# Reading a Nanobody Interface on a Helix-Turn-Helix Protein

Which surface does this binder cover? The target is a helix-turn-helix protein from Pseudomonas, and the binder is a nanobody. It lies across target helices rich in positive charge and reaches a nearby loop containing proline and glycine.

Target sequence: MDVKQAFGIALRNARKRQKLTQEDFSIVSSRTYLSCLERGTKAVSLEKVVELTERLGIHPLALIVETFLVIDPGLDLEQLVDSVKSEMKKPS
Starting nanobody: QVQLVESGGGLVQPGGSLRLSCAASGFIAEIDYLSWVRQAPGEGFEWVSSIDFDGEKVDGDSAKGRFTTSRDDAKNTLYLQMSNLQPEDTGVYYCATLQYESKYSFTRSWGQGTQVTVSS

Predicted complex (target, then binder):
Amino acid sequence: MDVKQAFGIALRNARKRQKLTQEDFSIVSSRTYLSCLERGTKAVSLEKVVELTERLGIHPLALIVETFLVIDPGLDLEQLVDSVKSEMKKPS
Amino acid sequence: QVQLVESGGGLVQPGGSLRLSCAASGFIAEIDYLSWVRQAPGEGFEWVSSIDFDGEKVDGDSAKGRFTTSRDDAKNTLYLQMSNLQPEDTGVYYCATLQYESKYSFTRSWGQGTQVTVSS
Repeated sequence: MDVKQAFGIALRNARKRQKLTQEDFSIVSSRTYLSCLERGTKAVSLEKVVELTERLGIHPLALIVETFLVIDPGLDLEQLVDSVKSEMKKPS
Repeated sequence: QVQLVESGGGLVQPGGSLRLSCAASGFIAEIDYLSWVRQAPGEGFEWVSSIDFDGEKVDGDSAKGRFTTSRDDAKNTLYLQMSNLQPEDTGVYYCATLQYESKYSFTRSWGQGTQVTVSS
């Protein structure tokens, strides 16, 4: 599963959890563009991720985390967060 | 937390077929992601296929055209129908869940796995 496909799956599920249709994103994105993102046929920009997650009521990183959890079934949320924290801190 | 039990593994000849089952302790209709994952001896985990709560399926490259994932929500069971099995398909097959709990929380559950061995 490539990252565009996983992002599309994550975005669709996050949208459906909020009971939103693709049309409900009309302020943020066209229905056609959103459909391409959800099918994984188009890459998403970071700016668009911010806009989409604002509509979803979640932090942009929450959608990105879900994307990587979908890609890698061996990846645990706690393990991922700990790894990111470790990489952001300089060893003393 | 959902408990998962796989079954249906075994020894099969190349070109053969198996159907794996994954029985769940909770309602799978409410689980965001249900997946089949496999691990060959000495290898990492390989994603085989997924099915979401709406029944949308995504197959991995190794499964495409040969494996079919399905679910029976009434029986709380996930299935993997495997056909044209080859020695490289040998491994332990797990069912796994990824469940949304809240905006910033997901949980995973894994079964113990079922062994699939493809050899002549």

Residues are numbered sequentially along each chain shown. On the target, Arg12, Lys16 and Arg17 form the charged helical patch. Ile9, Leu69 and Val70 offer greasy contacts, and Asp72 to Asp76 form the loop.

How does the starting nanobody meet these features? Asp32, Asp52 and Asp54 pair with the positive patch. Tyr33 and Phe53 add aromatic surface, while Arg108 hydrogen-bonds to the loop's backbone. All structures and binding effects here are computed predictions; none has been measured.

Each candidate alters the running best, and replaces it only if it ranks better.

## 1. Y33I with E56Q

Can a smaller greasy residue stand in for an aromatic one while a nearby charge is neutralized? Binder Tyr33 packs against target Ile9, Asn13, Glu66 and Val70, and hydrogen-bonds to Asn13 and Glu66. Binder Glu56 lies against target Arg12.

The candidate ranks about level with the starting design, which remains the running best. Ile33 keeps Ile9 and Val70 but loses the polar contacts, and Gln56 still touches Arg12. Perhaps the retained greasy contact offsets much of that loss.

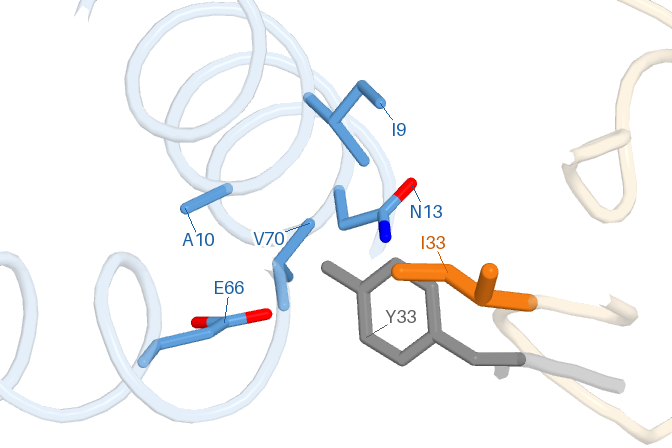
Y33I beside target residues Ile9, Ala10, Asn13, Glu66 and Val70, with the old side chain in gray, the new one in orange and the target in blue. In every panel, a dashed line is a polar contact in that particular model; some don't hold up in repeat predictions, and the text doesn't count them.

## 2. Y33I with D52L

What if the same change at 33 is joined by the loss of an acid? Binder Asp52 forms a salt bridge with target Arg12, and Tyr33 has the contacts just described.

Predicted affinity is essentially unchanged, so the starting design stays. Ile33 now reaches only Ile9, and Leu52 makes only marginal contact with the target. Binder Glu56, however, gains a salt bridge with Arg12, which may compensate for the missing acid.

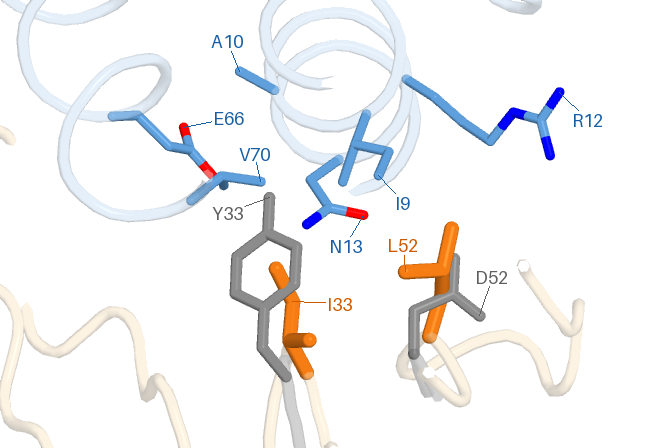
Y33I and D52L near target residues Ile9, Ala10, Arg12, Asn13, Glu66 and Val70.

## 3. V58Y

Does a larger, aromatic side chain help where a small one already touches the helix? Binder Val58 packs on target Ile9.

By the score, this change alone is neutral, and the starting design is kept. Tyr58 still packs on Ile9. Elsewhere, Arg108 gains contact with target Asp76, while Tyr104 loses its hydrogen bond to the backbone of His59. These mixed shifts do not suggest a clear net effect.

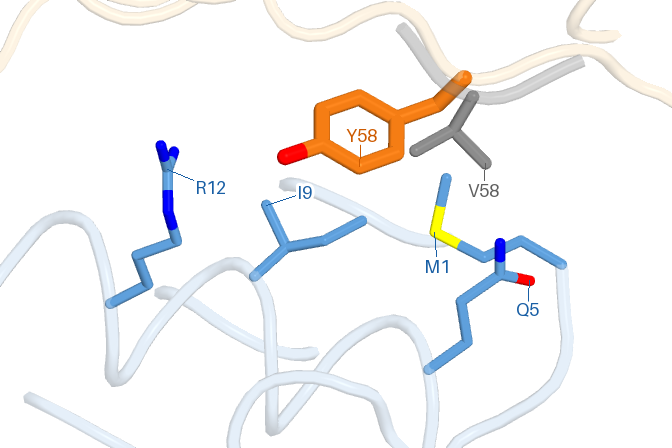
V58Y near target residues Met1, Gln5, Ile9 and Arg12.

## 4. F53H with R108L

How much depends on an aromatic ring at one edge and an arginine at the other? Binder Phe53 packs on target Lys16. Arg108 hydrogen-bonds to the backbone of Leu69, Asp72 and Leu75, and packs on Pro73 and Leu75.

The pair scores below the starting design and is dropped. The model gives no reliable placement for this candidate, so new contacts cannot be read. Leucine cannot form arginine's side-chain hydrogen bonds, a likely part of the cost, though the two changes are not separated.

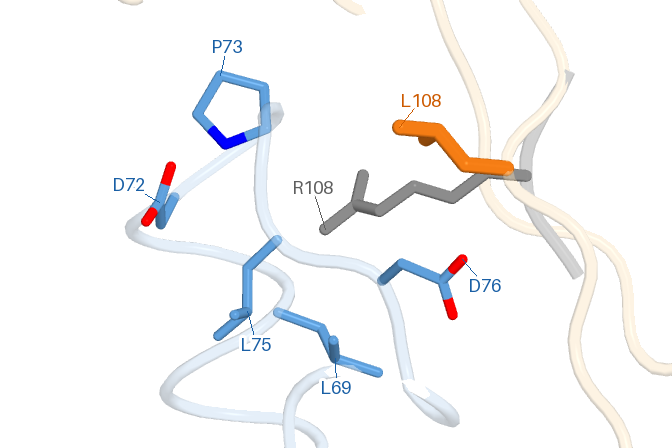
R108L laid onto the earlier design's pose, with target residues Leu69, Asp72, Pro73, Leu75 and Asp76.

## 5. D32I with Y33V

Can two neighboring polar side chains give way to greasy ones? Binder Asp32 has a salt bridge with target Arg17, and Tyr33 has its broad set of contacts with Ile9, Asn13, Glu66 and Val70.

The candidate ranks better and becomes the running best, carrying Ile32 and Val33 forward. Ile32 packs on target Asn13 and Glu66, Val33 makes no steady contact, and binder Leu98 gains Val70. Contacts from Glu56 and Val58 are lost. The contact list alone does not explain the gain, nor can it be assigned to either change.

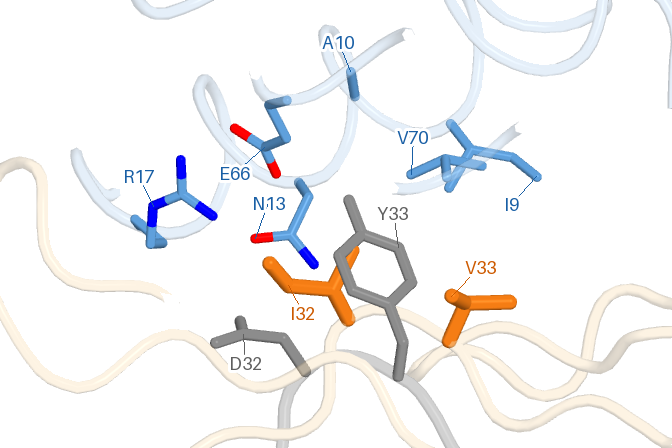
D32I and Y33V near target residues Ile9, Ala10, Asn13, Arg17, Glu66 and Val70.

## 6. Y104E

Is a tyrosine at the rim needed? Binder Tyr104 hydrogen-bonds to the backbone of target His59 and packs on Ala62.

Swapping it for glutamate leaves the ranking about where it was, and the running best stands. Glu104 makes no steady contact with the target. The natural inference is that Tyr104's modelled contacts contribute little overall.

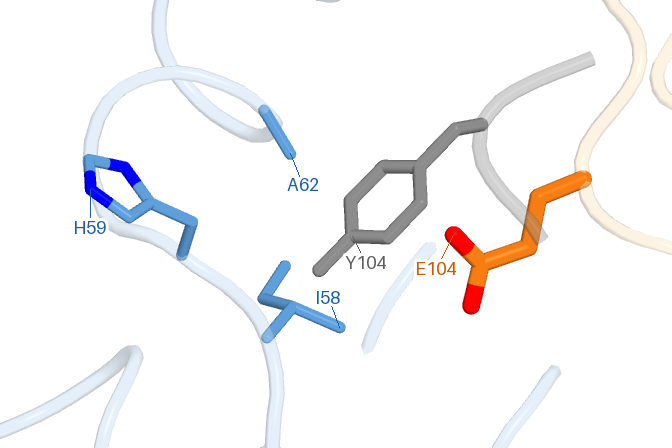
Y104E near target residues Ile58, His59 and Ala62.

## 7. E30D with S35M

What do a shorter acid and a longer greasy side chain do together? Binder Glu30 packs on target Arg17, while Ser35 only grazes Pro73.

The candidate is neither superior nor inferior by the score, so neither change is carried forward. Asp30 loses steady contact, but Met35 packs on Pro73 and the backbone of Ile32 gains a hydrogen bond to Asn13. Binder Val58 and Tyr104 each lose a contact. Gains and losses may roughly cancel.

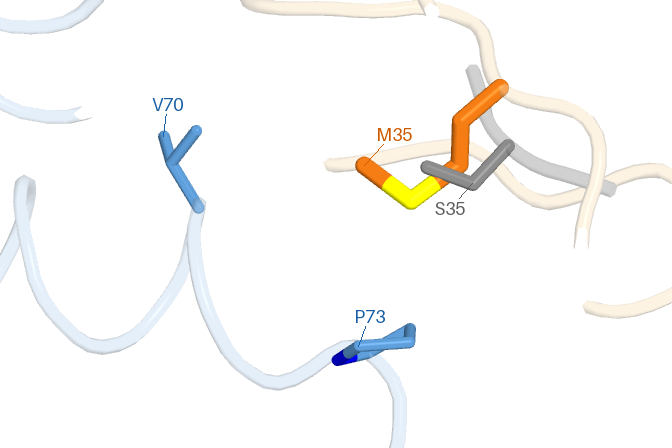
S35M near target residues Val70 and Pro73.

## 8. S50E with K103R and Y104N

Can three polar changes reshape the edges of the interface? Binder Ser50 grazes target Met1. Lys103 hydrogen-bonds to the backbone of Gly57, and Tyr104 has its contacts with His59 and Ala62.

Together they are expected to reduce affinity, and the running best is retained. No dependable pose emerges, so the contacts do not identify the cause. Since Y104E was neutral alone, losing the tyrosine is not an obvious culprit.

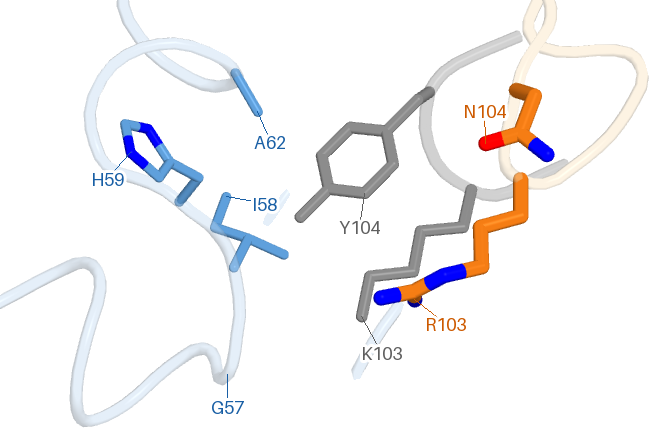
K103R and Y104N near target residues Gly57, Ile58, His59 and Ala62.

## 9. S35N with E56M and L98S

What follows when a greasy contact is made polar and an acid is made greasy? Binder Leu98 packs on target Leu69 and Val70. Ser35 and Glu56 have only slight contact with Pro73 and Arg12 respectively.

This candidate ranks worse and is set aside. Its pose is too uncertain to read new contacts. Replacing Leu98 with small, polar serine probably weakens the fit to the greasy patch, but the other two changes may share the cost.

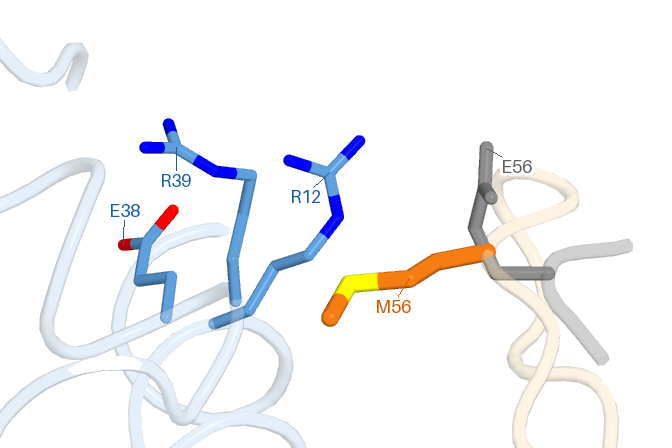
E56M near target residues Arg12, Glu38 and Arg39.

## 10. I31R with F53L

Will the positive patch accept another positive charge, and a nonaromatic residue beside it? Binder Ile31 lightly touches target Asn13, while Phe53 packs on Asn13 and Lys16.

The score falls far below that of the running best, which does not change. The modelled pose is unreliable. Arg31 may be repelled by the target's nearby positive charges, although the loss of Phe53 is an equally open explanation.

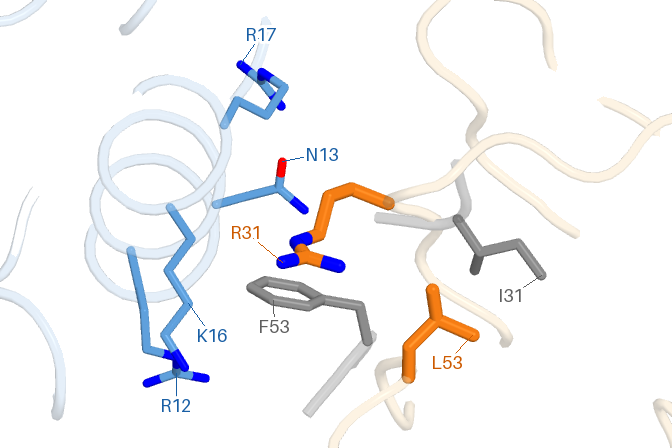
I31R and F53L laid onto the earlier design's pose, with target residues Arg12, Asn13, Lys16 and Arg17.

## 11. K103H with Y104M and R108F

Can an aromatic ring replace the loop-gripping arginine when two neighbors change as well? Binder Arg108 hydrogen-bonds to the backbone of target Leu69, Asp72, Pro73 and Leu75, and packs on Pro73 and Leu75. Lys103 bonds to Gly57's backbone, and Tyr104 touches His59 and Ala62.

Predicted affinity falls sharply, and the candidate is rejected. No trustworthy new contacts are available. Phenylalanine's side chain cannot replace arginine's hydrogen bonds, which probably matters, but the trio cannot be untangled.

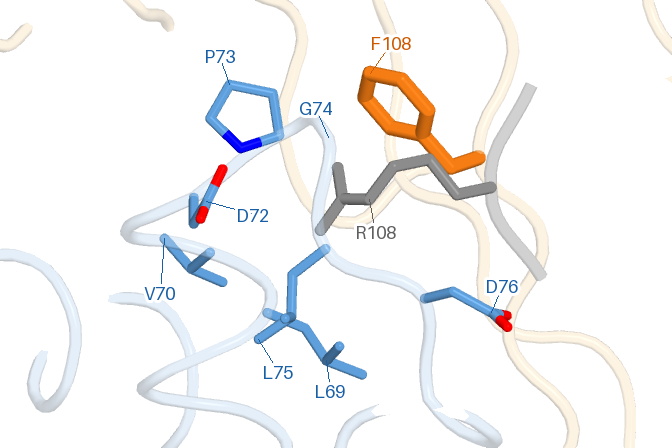
R108F near target residues Leu69, Val70, Asp72, Pro73, Gly74, Leu75 and Asp76.

## 12. L34S with V58Y and S105G

Does tyrosine at 58 behave differently in this new setting? Binder Val58 now packs on target Met1, while Leu34 and Ser105 have no steady target contact.

The trio ranks far better and becomes the running best, with all three changes carried forward. Tyr58 packs on Met1, Gln5 and Ile9. Binder Val33, Ser35 and Phe106 also gain contacts, while Tyr104 loses both of its own. Tyr58's larger aromatic surface may help, but V58Y alone was neutral in the starting design, so the credit stays shared.

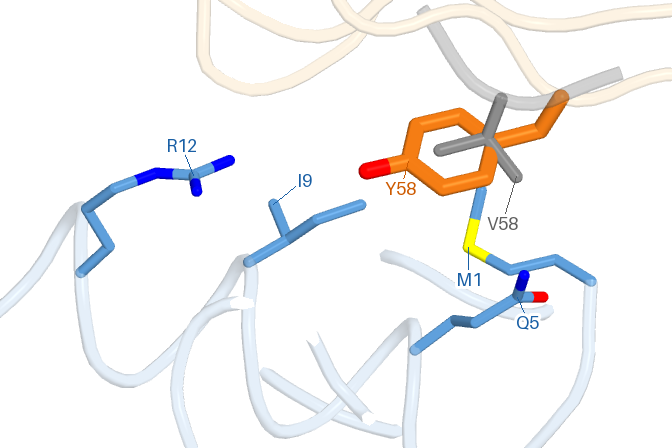
V58Y near target residues Met1, Gln5, Ile9 and Arg12.

## 13. I32T with F53R and Y58E

What if three packing positions become polar or charged? Binder Ile32 packs on target Asn13, Phe53 on Arg12, Asn13 and Lys16, and Tyr58 on Met1, Gln5 and Ile9.

This candidate is far inferior by the score, leaving the running best in place. Thr32 barely reaches the target and Arg53 has no steady contact. Glu58 gains a hydrogen bond to Gln5 but loses Ile9. Replacing packing surface with polar groups is a plausible cost, though it cannot be divided among the three.

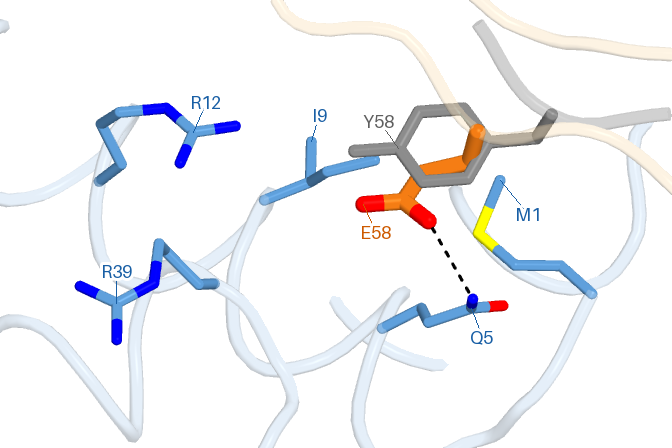
Y58E near target residues Met1, Gln5, Ile9, Arg12 and Arg39.

## 14. Y58E with F106L

Can a charge at 58 be tolerated if 106 stays greasy? Binder Tyr58 covers target Met1, Gln5 and Ile9, while Phe106 packs on Arg17, Glu66 and Leu69.

The answer is again a steep predicted loss, and neither change is kept. Glu58 retains only Met1, Leu106 loses Arg17, and binder Asp52 loses its salt bridge with Arg12. Reduced packing at both changed positions may contribute.

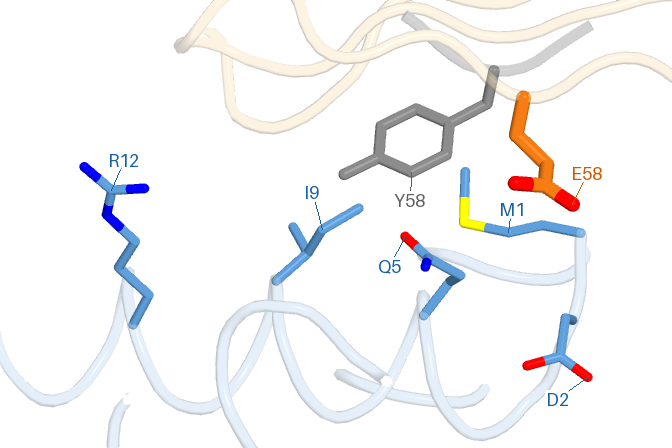
Y58E near target residues Met1, Asp2, Gln5, Ile9 and Arg12.

## 15. F106V with R108H

Would smaller versions of a greasy contact and a polar one suffice? Binder Phe106 packs on target Arg17, Glu66 and Leu69. Arg108 bonds to the backbone of Leu69, Asp72, Pro73 and Leu75, and packs on Pro73 and Leu75.

They do not in this prediction: the pair ranks worse and is discarded. Val106 keeps only Leu69. His108 retains hydrogen bonds to Leu69 and Leu75 but loses those to Asp72 and Pro73. The smaller side chains probably cover less of the target.

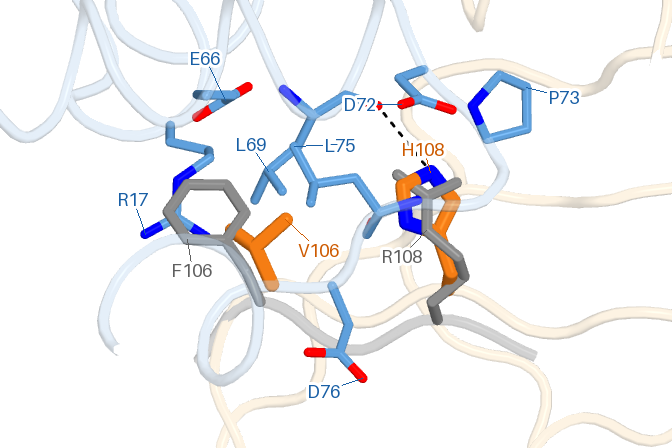
F106V and R108H near target residues Arg17, Glu66, Leu69, Asp72, Pro73, Leu75 and Asp76.

## 16. E30S

Is an acid at the edge of the positive patch worth keeping? Binder Glu30 only grazes target Arg17.

With this single change, the candidate scores above its predecessor and becomes the running best, so Ser30 is carried forward. Ser30 has no steady target contact, and binder Trp110 loses a backbone hydrogen bond to Pro73. The contacts therefore do not explain the improvement.

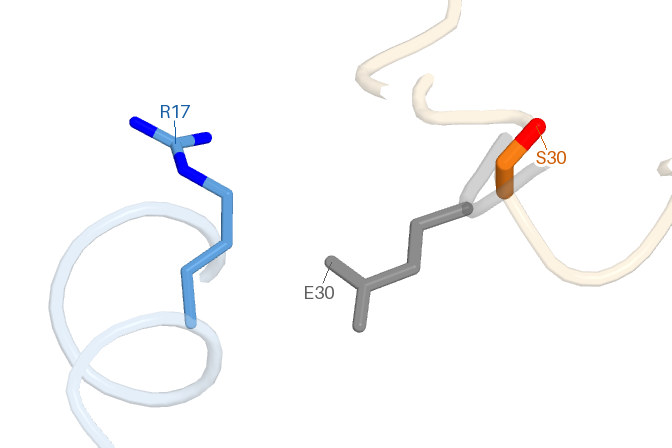
E30S near target residue Arg17.

## 17. F53A with R108S

What remains if both edge anchors are cut down? Binder Phe53 packs on target Arg12, Asn13 and Lys16. Arg108 bonds to the backbone of Leu69, Asp72, Pro73 and Leu75, and packs on Leu69, Pro73 and Leu75.

The candidate is expected to reduce affinity, and the running best survives. Ala53 has no steady contact. Ser108 keeps one hydrogen bond, to Leu75, and touches Asp76; binder Trp110 gains Gly74. Both replacements are smaller, which likely sacrifices contact.

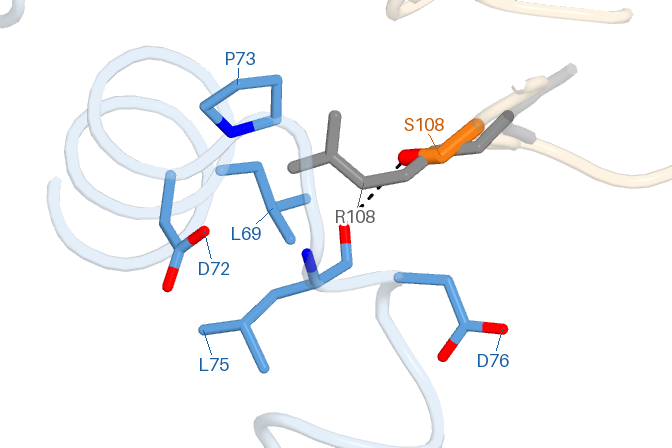
R108S near target residues Leu69, Asp72, Pro73, Leu75 and Asp76.

## What does this target want from a binder?

The overall best is the design carrying E30S, D32I, Y33V, L34S, V58Y and S105G. It ranks far better than the starting nanobody.

Final nanobody: QVQLVESGGGLVQPGGSLRLSCAASGFIASIIVSSWVRQAPGEGFEWVSSIDFDGEKYDGDSAKGRFTTSRDDAKNTLYLQMSNLQPEDTGVYYCATLQYESKYGFTRSWGQGTQVTVSS

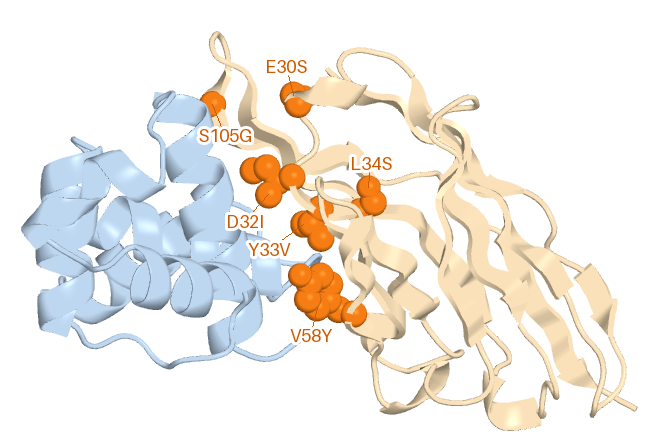
The whole final complex, with the target in pale blue, the binder in pale orange and side chains that differ from the start shown as orange spheres.

Which positions carry the interface? For the loop, the predictions favor arginine at binder position 108, where its long side chain can both pack and hydrogen-bond to the target's backbone. Leucine, phenylalanine, histidine and serine all appear in losing candidates, though never alone.

Over the positive helical patch, they favor phenylalanine at 53. Histidine, leucine, arginine and alanine there all accompany losses, again with other changes. Asp52 and Asp54 supply complementary charge in the final model, but D52L was neutral alongside Y33I, and position 54 was never tested. Adding arginine at 31 or 53 looks unwise, with the same caution about combined changes.

For the greasy surfaces, leucine at 98 and phenylalanine at 106 are the favored choices, while tyrosine at 58 suits the patch around Met1, Gln5 and Ile9. Its benefit depends on context or companions, and glutamate there appears only in steep losses. Isoleucine at 32 also belongs to a successful pair.

What can be left flexible? Position 104 tolerates glutamate, and position 30 favors serine over glutamate even without steady contact. The predictions thus favor broad packing, a well-placed arginine and selective acidity, rather than simply adding charge or counting contacts.